The target is an OB-fold nucleic acid binding domain-containing protein from Dermacoccus.

Target sequence: MNLVSSSTRTAAATGAASRTPERPFVPSLASEWIGEQAEHVRVPVEIVAITDMGHRIQRYLVRQIGTHNLLEWSSARRYGFRVGDRVKLSGRVQAHIRRDDVCITTLHECFNPLRMT

Starting antibody Fv, numbered sequentially along each chain: VH: EVQLVESGGGLVQPGRSLRLSCTASGFTLSSYGMDWVRQAPGKGLEWVAEIIYFDNELHTEYAESVKGRFTISRDDSKSIVYLQMNSLRTEDTALYYCTRVSRLYHDGDSYYGMDVWGKGTTVTVSS VL: DIQMTQSPSSVSASVGDRVTITCRASQSVSDFLNWYQQKPGKAPKLLIYKANVLHSGVPSRFSGSGSGTDFTLTISSLQPEDFASYFCQQDRSDSLTFGGGTKVEME

Predicted structure:
Amino acid sequence: MNLVSSSTRTAAATGAASRTPERPFVPSLASEWIGEQAEHVRVPVEIVAITDMGHRIQRYLVRQIGTHNLLEWSSARRYGFRVGDRVKLSGRVQAHIRRDDVCITTLHECFNPLRMT
Amino acid sequence: EVQLVESGGGLVQPGRSLRLSCTASGFTLSSYGMDWVRQAPGKGLEWVAEIIYFDNELHTEYAESVKGRFTISRDDSKSIVYLQMNSLRTEDTALYYCTRVSRLYHDGDSYYGMDVWGKGTTVTVSS
Amino acid sequence: DIQMTQSPSSVSASVGDRVTITCRASQSVSDFLNWYQQKPGKAPKLLIYKANVLHSGVPSRFSGSGSGTDFTLTISSLQPEDFASYFCQQDRSDSLTFGGGTKVEME
């Protein structure tokens, strides 16, 4: 799946008020797991969804840039990230899961997510 | 049996310090978030501070009324949560409860309300 | 901070009455809303979490509803042990906040 988020973001750069799409992000079935369990990875990702979990905890669904591969991590830190942000993410592979037949690599022990520009 | 027992309350003058302790038993402290909630005499509940252990990191948060004066911490080896209260004011007078946040985050699940409460320890700040 | 406003501040009721308590948030808390019961001289007890889920051991006469900013606790048929104060509390934001409480007392 070719995600043209940068050209969509350019077309929507006129205002934050139009940030809510009519259609939620649909994960690609072409997503593949990355890494091995317990392996440290550092990957460039784009944030595709943010879910509130309460008590400062947010869950981030992200797509590895240049691929369809999905990763997920949760954090209690205040990063201020928004959907569409590109981030260099470091973490340890926790598990390879399937959600609605889509492969997702979950990470834990994530640290130093750096916004890319 | 799951229990929380607070101690360290007392009568102190404004500007002084106290340290409250909350001893936990019957569960693994490091698996749960822990909070302090206070209740002034005849008044409602006021959240004070929270310490959660999430993804190998400790995170703390404080009510605005106590930021910079109070510090929450924990010692998992002793199963104790602390509240260090500095620069006490008369409006800090209250019964202080230690609470456990229900079910830690596992496999995408969120925290659930405060499911275990201690009996509280009284702090009185008066000249 | 998100302000939580409860109403009424007190209600007089009789055993068997239906009692409704409301809680309004100053901004959306989604479904991150909990309800507690506190009897005089006792610590609070959790009744409901995530707006409408009964905590273990809570009688089915208690129910919660709402999302966003407006929430309701209902006791369908008040029992003698239900005379108490009730508090809502949001846990969506960094700063947890309680409502001011509602005292349910015998008429």
């Amino acid at each position: 799946m070719n995600l043209v988020s940068s050209s969509t973001r350019t077309a929507a750069a006129t205002g934050a008020a139009s940030r809510t799409p009519e259609r939620p992000f649909v994960p690609s079935l072409a997503s593949e797991w990355i890494g091995e369990q317990a392996e440290h990875v550092r990957v460039p990702v784009e944030i595709v969804a943010i879910t509130d979990m309460g008590h400062r905890i947010q869950r981030y669904l992200v797509r590895q840039i240049g691929t369809h591969n999905l990763l997920e991590w949760s954090s209690a830190r205040r990063y201020g990230f928004r959907v569409g942000d590109r981030v260099k993410l470091s973490g340890r592979v926790q598990a390879h899961i399937r959600r609605d037949d889509v492969c997702i690599t979950t990470l834990h022990e994530c640290f130093n997510p750096l916004r890319m520009t | 049996e799951v229990q929380l027992v607070e101690s360290g309350g007392g009568l102190v003058q404004p500007g002084r310090s106290l340290r409250l302790s909350c001893t936990a038993s019957g569960f693994t402290l490091s698996s749960y978030g822990m909070d302090w909630v206070r209740q002034a005499p005849g008044k409602g509940l006021e959240w004070v501070a929270e310490i959660i252990y999430f993804d190998n990191e400790l995170h703390t948060e404080y009510a605005e009324s106590v930021k910079g004066r109070f510090t929450i911490s924990r010692d998992d080896s002793k199963s104790i949560v602390y509240l260090q209260m500095n620069s006490l004011r008369t409006e800090d007078t209250a019964l202080y409860y230690c609470t456990r946040v229900s079910r830690l985050y596992h496999d995408g699940d969120s925290y659930y309300g405060m499911d275990v409460w201690g009996k509280g320890t009284t702090v009185t700040v008066s000249s | 901070d998100i302000q939580m406003t409860q109403s009424p501040s007190s209600v007089s009721a009789s055993v068997g009455d239906r009692v409704t308590i409301t809680c309004r948030a100053s901004q959306s808390v989604s479904d991150f809303l909990n309800w507690y019961q506190q009897k005089p001289g006792k610590a609070p007890k959790l009744l409901i979490y995530k707006a409408n889920v009964l905590h273990s051991g809570v009688p089915s006469r208690f129910s919660g509803s709402g999302s966003g900013t407006d929430f309701t606790l209902t006791i369908s048929s008040l029992q003698p042990e239900d005379f108490a104060s009730y508090f809502c509390q949001q846990d969506r934001s960094d700063s947890l906040t309680f409502g001011g409480g509602t005292k349910v007392e015998m008429e």

All structures and outcomes here are computed predictions, and none comes from an experiment.

## Variant 1: Three charged residues

Heavy-chain D55→S comes with light-chain D91→N and R92→S. In the starting design, our first reference, D55 rests against target H108 and hydrogen-bonds to the backbone of target E109. D91 packs and hydrogen-bonds with target H55, while R92 forms a salt bridge with target D52.

Predicted affinity falls, so the reference stands. The variant cannot be placed reliably on the target. Lost polar contacts are a likely cause, though no single mutation can be blamed.

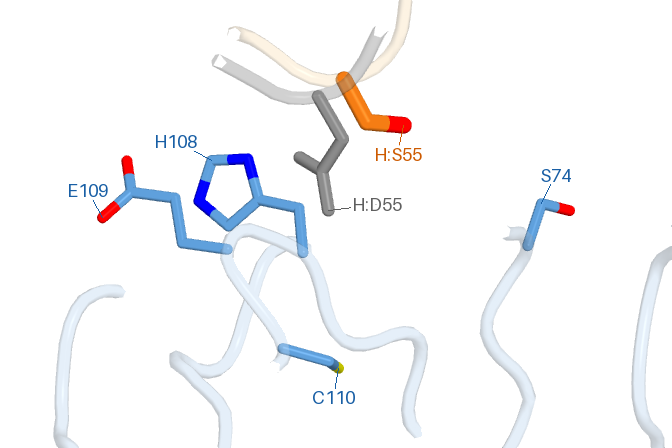
Heavy-chain D55→S near target H108 and E109, with the old side chain gray, the new one orange and target residues blue. Each close-up shows one of several predicted models, with close polar atoms joined by dashes; only those that persist from model to model count as bonds in the text.

## Variant 2: A methionine and two glycines

The mutations are heavy-chain I52→M and N56→G, plus light-chain S93→G. The old residues only graze the target: I52 at H55, I57 and A76, N56 at E109, and S93 at R56.

The combination is computed to be favorable and becomes the reference. M52 and G93 make light contact, and G56 makes no steady contact. The pose shifts, however: heavy-chain E50 takes over the salt bridge to target R56 from heavy-chain E61, which now packs there, and heavy-chain E57 gains contact with target F111. The glycines may let the loops settle differently, but their contribution is not isolated.

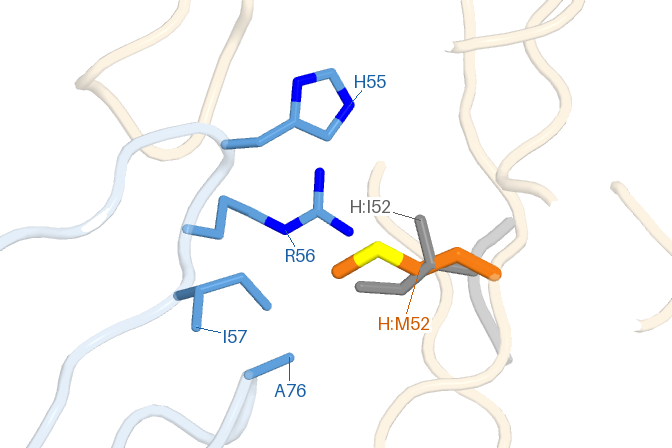
Heavy-chain I52→M with target H55, R56, I57 and A76.

## Variant 3: Two leucines and a glutamate

Heavy-chain E57→L joins light-chain F32→L and G93→E. E57 pairs with target R77 and leans on target F111, F32 lies against target D52, M53 and G54, and G93 brushes target R56.

This set is predicted to weaken binding sharply, and no dependable pose emerges. Leucine can replace neither a salt bridge nor a flat aromatic face, and glutamate adds bulk and charge. Any of these could contribute.

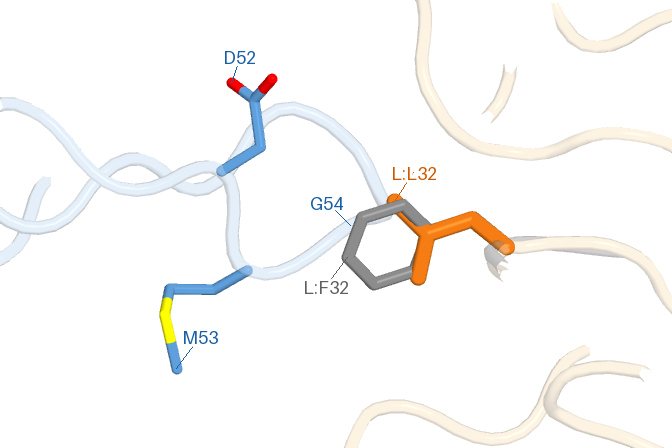
Light-chain F32→L with target D52, M53 and G54.

## Variant 4: CDR-H1 and CDR-H3

The heavy chain takes D35→K, D107→A and Y111→L. Y111 packs against target H55, which D35 only skims, and D107 has no stable contact.

Together they are computed to be unfavorable. K35 still skims the histidine, while A107 and L111 hold no contact. In the shifted pose, light-chain R92 gains packing on target D52, but heavy-chain E50 loses its hydrogen bond and packing with target H55. A looser fit around that histidine probably explains the decline.

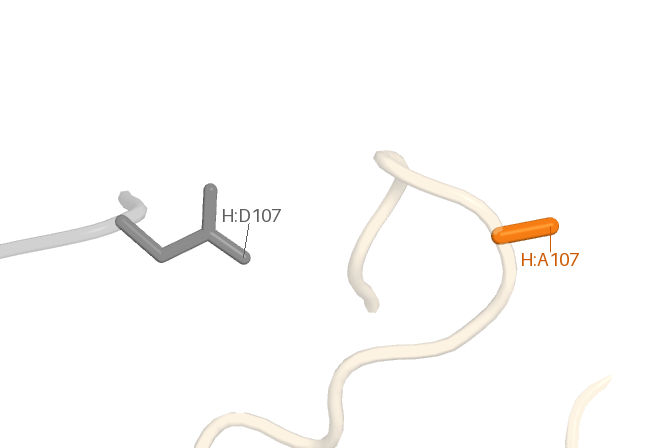
Heavy-chain D107→A, with no target residue close enough to draw.

## Variant 5: Proline in CDR-L3

Light-chain D91→P changes a residue that packs against target H55 and shares a backbone-to-backbone hydrogen bond with it.

Predicted affinity falls steeply, leaving the pose uncertain. Proline restricts backbone geometry and lacks an amide hydrogen, so it may distort the stretch of loop that meets the histidine.

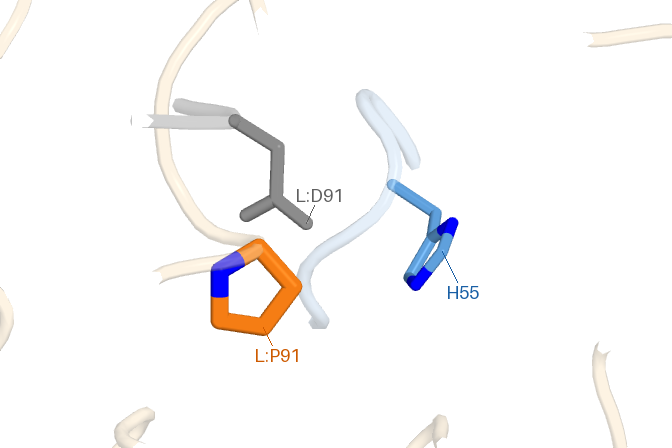
Light-chain D91→P beside target H55.

## Variant 6: Arginine in CDR-H2

Heavy-chain F54→R replaces a ring that covers target I57, S74, S75 and A76.

The mutation is computed to be strongly unfavorable, with no trustworthy pose to inspect. This uncharged patch probably suits an aromatic ring much better than a flexible, charged side chain that is costly to bury.

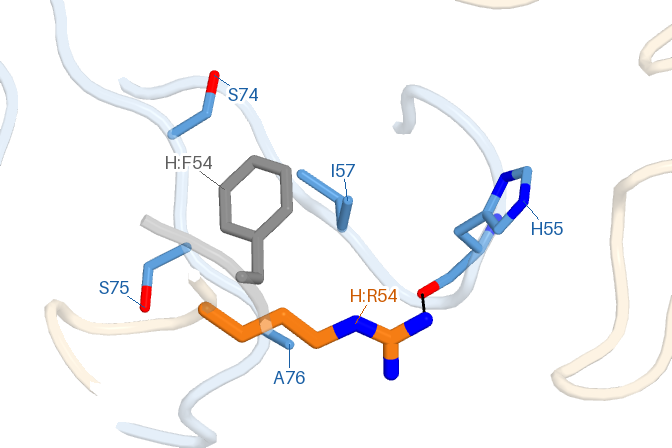
Heavy-chain F54→R with target H55, I57, S74, S75 and A76.

## Variant 7: Isoleucine in CDR-H3

Heavy-chain V101→I adds one carbon to a side chain that sits against target H55.

Predicted affinity rises, and this variant becomes the reference, keeping the mutations from variant 2. I101 touches the same histidine, the pose adjusts, and light-chain R92 gains packing against target D52. The larger side chain may fill the space beside the histidine more snugly.

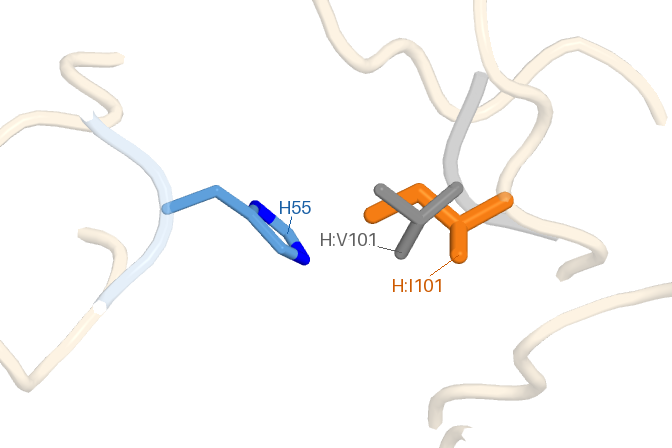
Heavy-chain V101→I beside target H55.

## Variant 8: Alanine in CDR-L3

Light-chain G93→A adds a methyl group where glycine makes only glancing contact with target R56.

It is predicted to weaken binding greatly. Alanine keeps that faint contact in a shifted pose, so contacts do not explain the loss. The loop may need a backbone shape that favors glycine, which would also fit the serine and glutamate comparisons in variants 2 and 3.

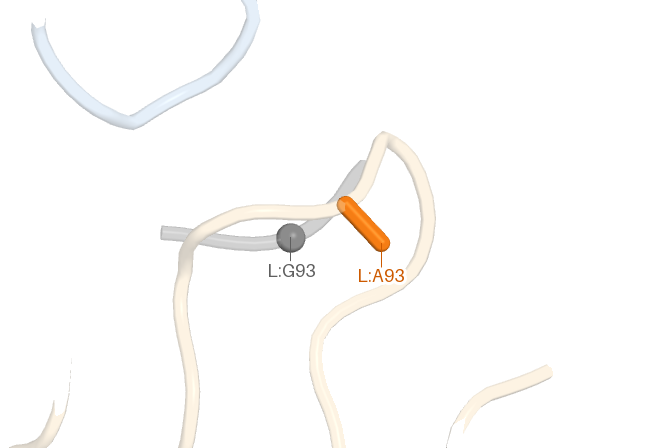
Light-chain G93→A, with no target residue near enough to show.

## Variant 9: CDR-H2 and CDR-H3

This variant combines heavy-chain E57→M, Y105→F and G108→M. Only E57 engages the target steadily, through its salt bridge to R77 and packing on F111.

Predicted affinity falls by a wide margin. M57 merely grazes target R77, and F105 and M108 make no lasting contact. The pose moves, bringing light-chain F32 against target D52. The lost charge pair is a plausible cause, although the three effects are mixed.

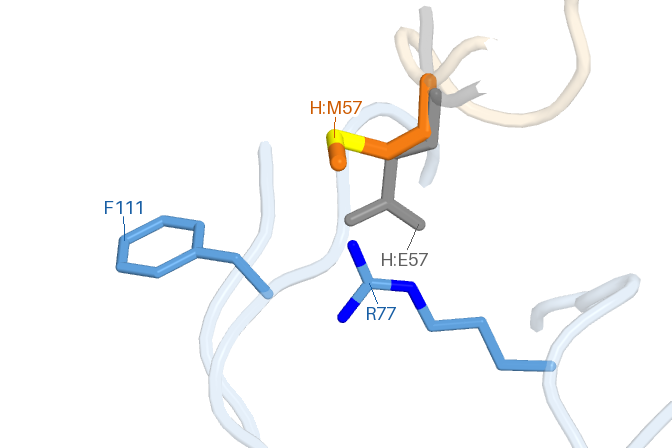
Heavy-chain E57→M with target R77 and F111.

## Variant 10: Two aspartates and a serine

Heavy-chain D109→N accompanies light-chain S30→G and D91→T. D109 and S30 have no regular target partner, whereas D91 holds target H55 through packing, a backbone hydrogen bond and a second hydrogen bond.

The set is computed to be unfavorable. N109 brushes target M53 and light-chain F32 gains packing on target D52, but T91 keeps only the backbone bond. This suggests that the aspartate side chain matters, though the other mutations may share the cost.

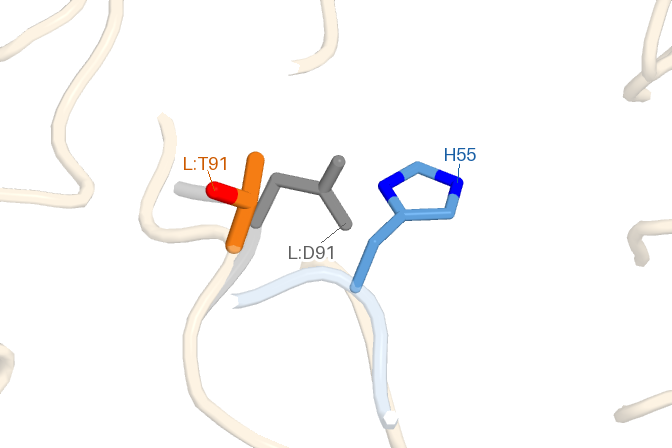
Light-chain D91→T beside target H55.

## Variant 11: Tyrosine in CDR-H2

Heavy-chain F54→Y adds a hydroxyl to the ring lying on target I57, S74, S75 and A76.

Predicted affinity is about unchanged, and the reference keeps phenylalanine. Tyrosine covers the same residues, while light-chain F32 picks up target D52. Set beside the arginine result, this points to the ring as the useful feature.

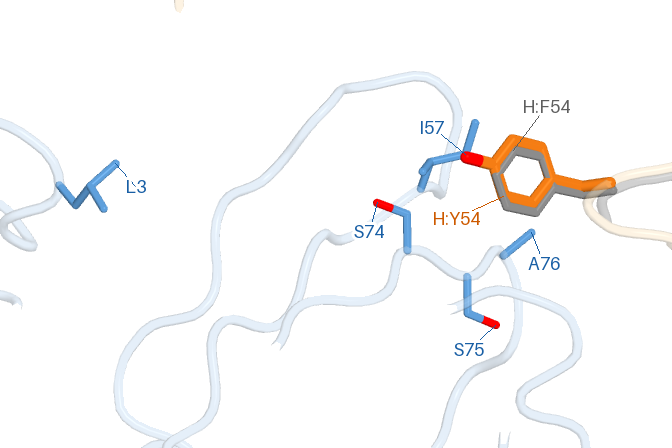
Heavy-chain F54→Y with target L3, I57, S74, S75 and A76.

## Variant 12: Histidine in CDR-L3

Light-chain R92→H swaps out an arginine that packs against target D52 and forms a salt bridge with it.

The mutation is computed to be roughly neutral and is not carried forward. Histidine keeps the packing and hydrogen-bonds to the aspartate, which apparently compensates for the salt bridge.

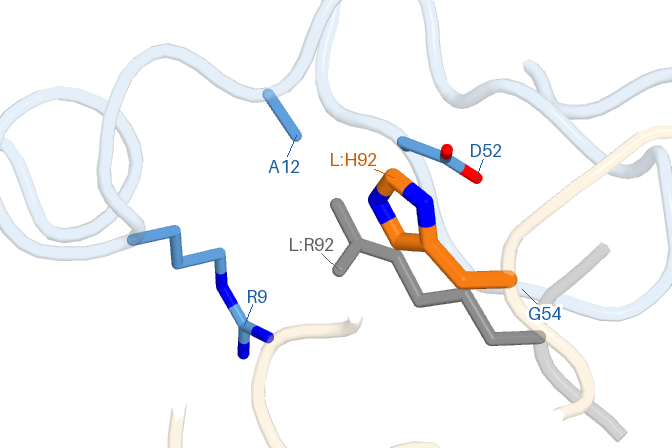
Light-chain R92→H with target R9, A12, D52 and G54.

## Variant 13: Threonine in CDR-L1

Light-chain S30→T alters a residue with no consistent target contact.

The change is predicted to weaken binding severely. Threonine makes no steady contact either, although the pose shifts and light-chain F32 gains packing on target D52. The contacts offer no clear explanation.

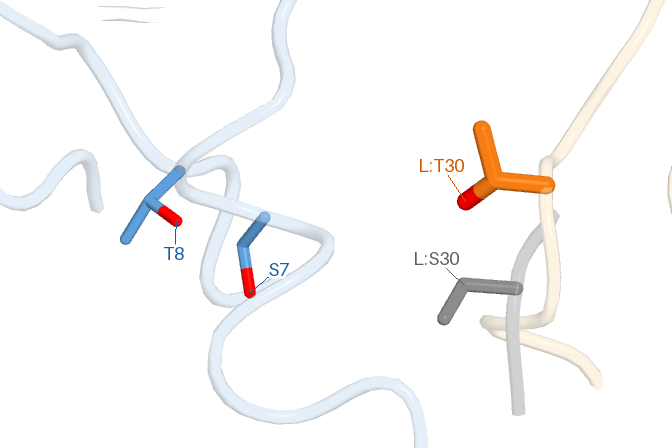
Light-chain S30→T with target S7 and T8.

## Variant 14: Methionine in CDR-H3

Heavy-chain G108→M, part of variant 9, now appears alone. The glycine has no stable partner on the target.

Predicted affinity falls. Methionine finds no partner either, while the pose shifts and light-chain F32 again meets target D52. Reduced loop flexibility may be responsible. The larger loss in variant 9 suggests that its other mutations add a cost of their own.

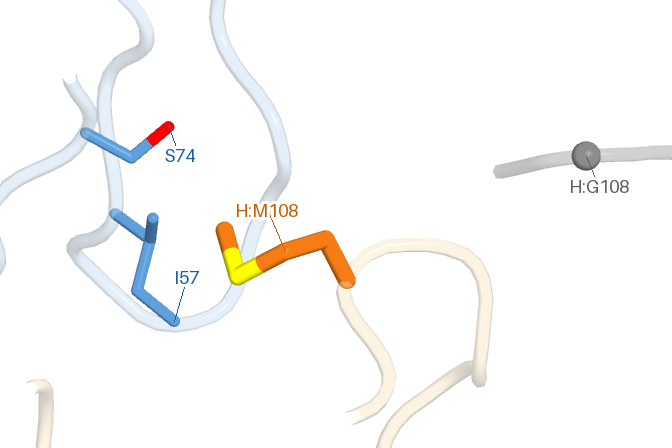
Heavy-chain G108→M with target I57 and S74.

## What the predictions favor

Variant 7 is the best design overall, carrying heavy-chain I52→M, N56→G and V101→I with light-chain S93→G. Its predicted affinity is far above that of the start, and its modelled interface has moderate confidence.

Final sequence: VH: EVQLVESGGGLVQPGRSLRLSCTASGFTLSSYGMDWVRQAPGKGLEWVAEIMYFDGELHTEYAESVKGRFTISRDDSKSIVYLQMNSLRTEDTALYYCTRISRLYHDGDSYYGMDVWGKGTTVTVSS VL: DIQMTQSPSSVSASVGDRVTITCRASQSVSDFLNWYQQKPGKAPKLLIYKANVLHSGVPSRFSGSGSGTDFTLTISSLQPEDFASYFCQQDRGDSLTFGGGTKVEME

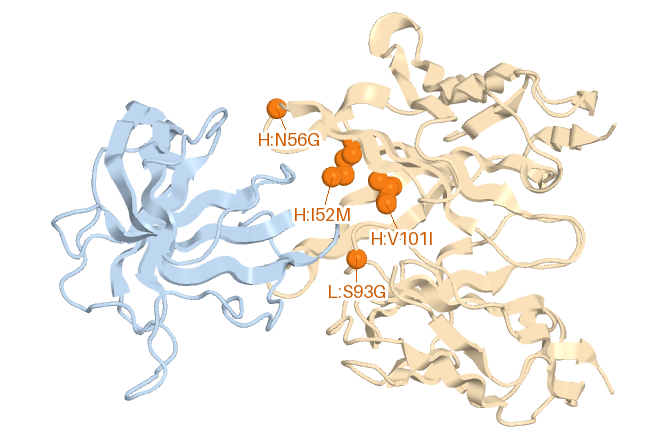
The final complex, with the target pale blue, the binder pale orange and side chains that differ from the start as orange spheres.

The predictions favor a close enclosure of target H55. Heavy-chain E50 and light-chain D91 supply hydrogen bonds, while heavy-chain M52, I101 and Y112 and light-chain L96 pack around it. Isoleucine is preferred to valine at heavy-chain 101. Nearby, the target patch around I57 and A76 suits an aromatic ring at heavy-chain 54, either phenylalanine or tyrosine.

Around this core, the modelled interface matches target arginines with acidic side chains: heavy-chain E50 with R56, heavy-chain E57 with R77, and light-chain D94 with R78, though none of these pairs is tested alone. Target D52 accepts arginine or histidine at light-chain 92, and light-chain F32 covers target M53 and G54.

The predictions argue against arginine at heavy-chain 54, proline at light-chain 91, and added bulk at several small loop residues. They favor keeping light-chain S30 and G93 and heavy-chain G108, even though these have little or no contact with the target.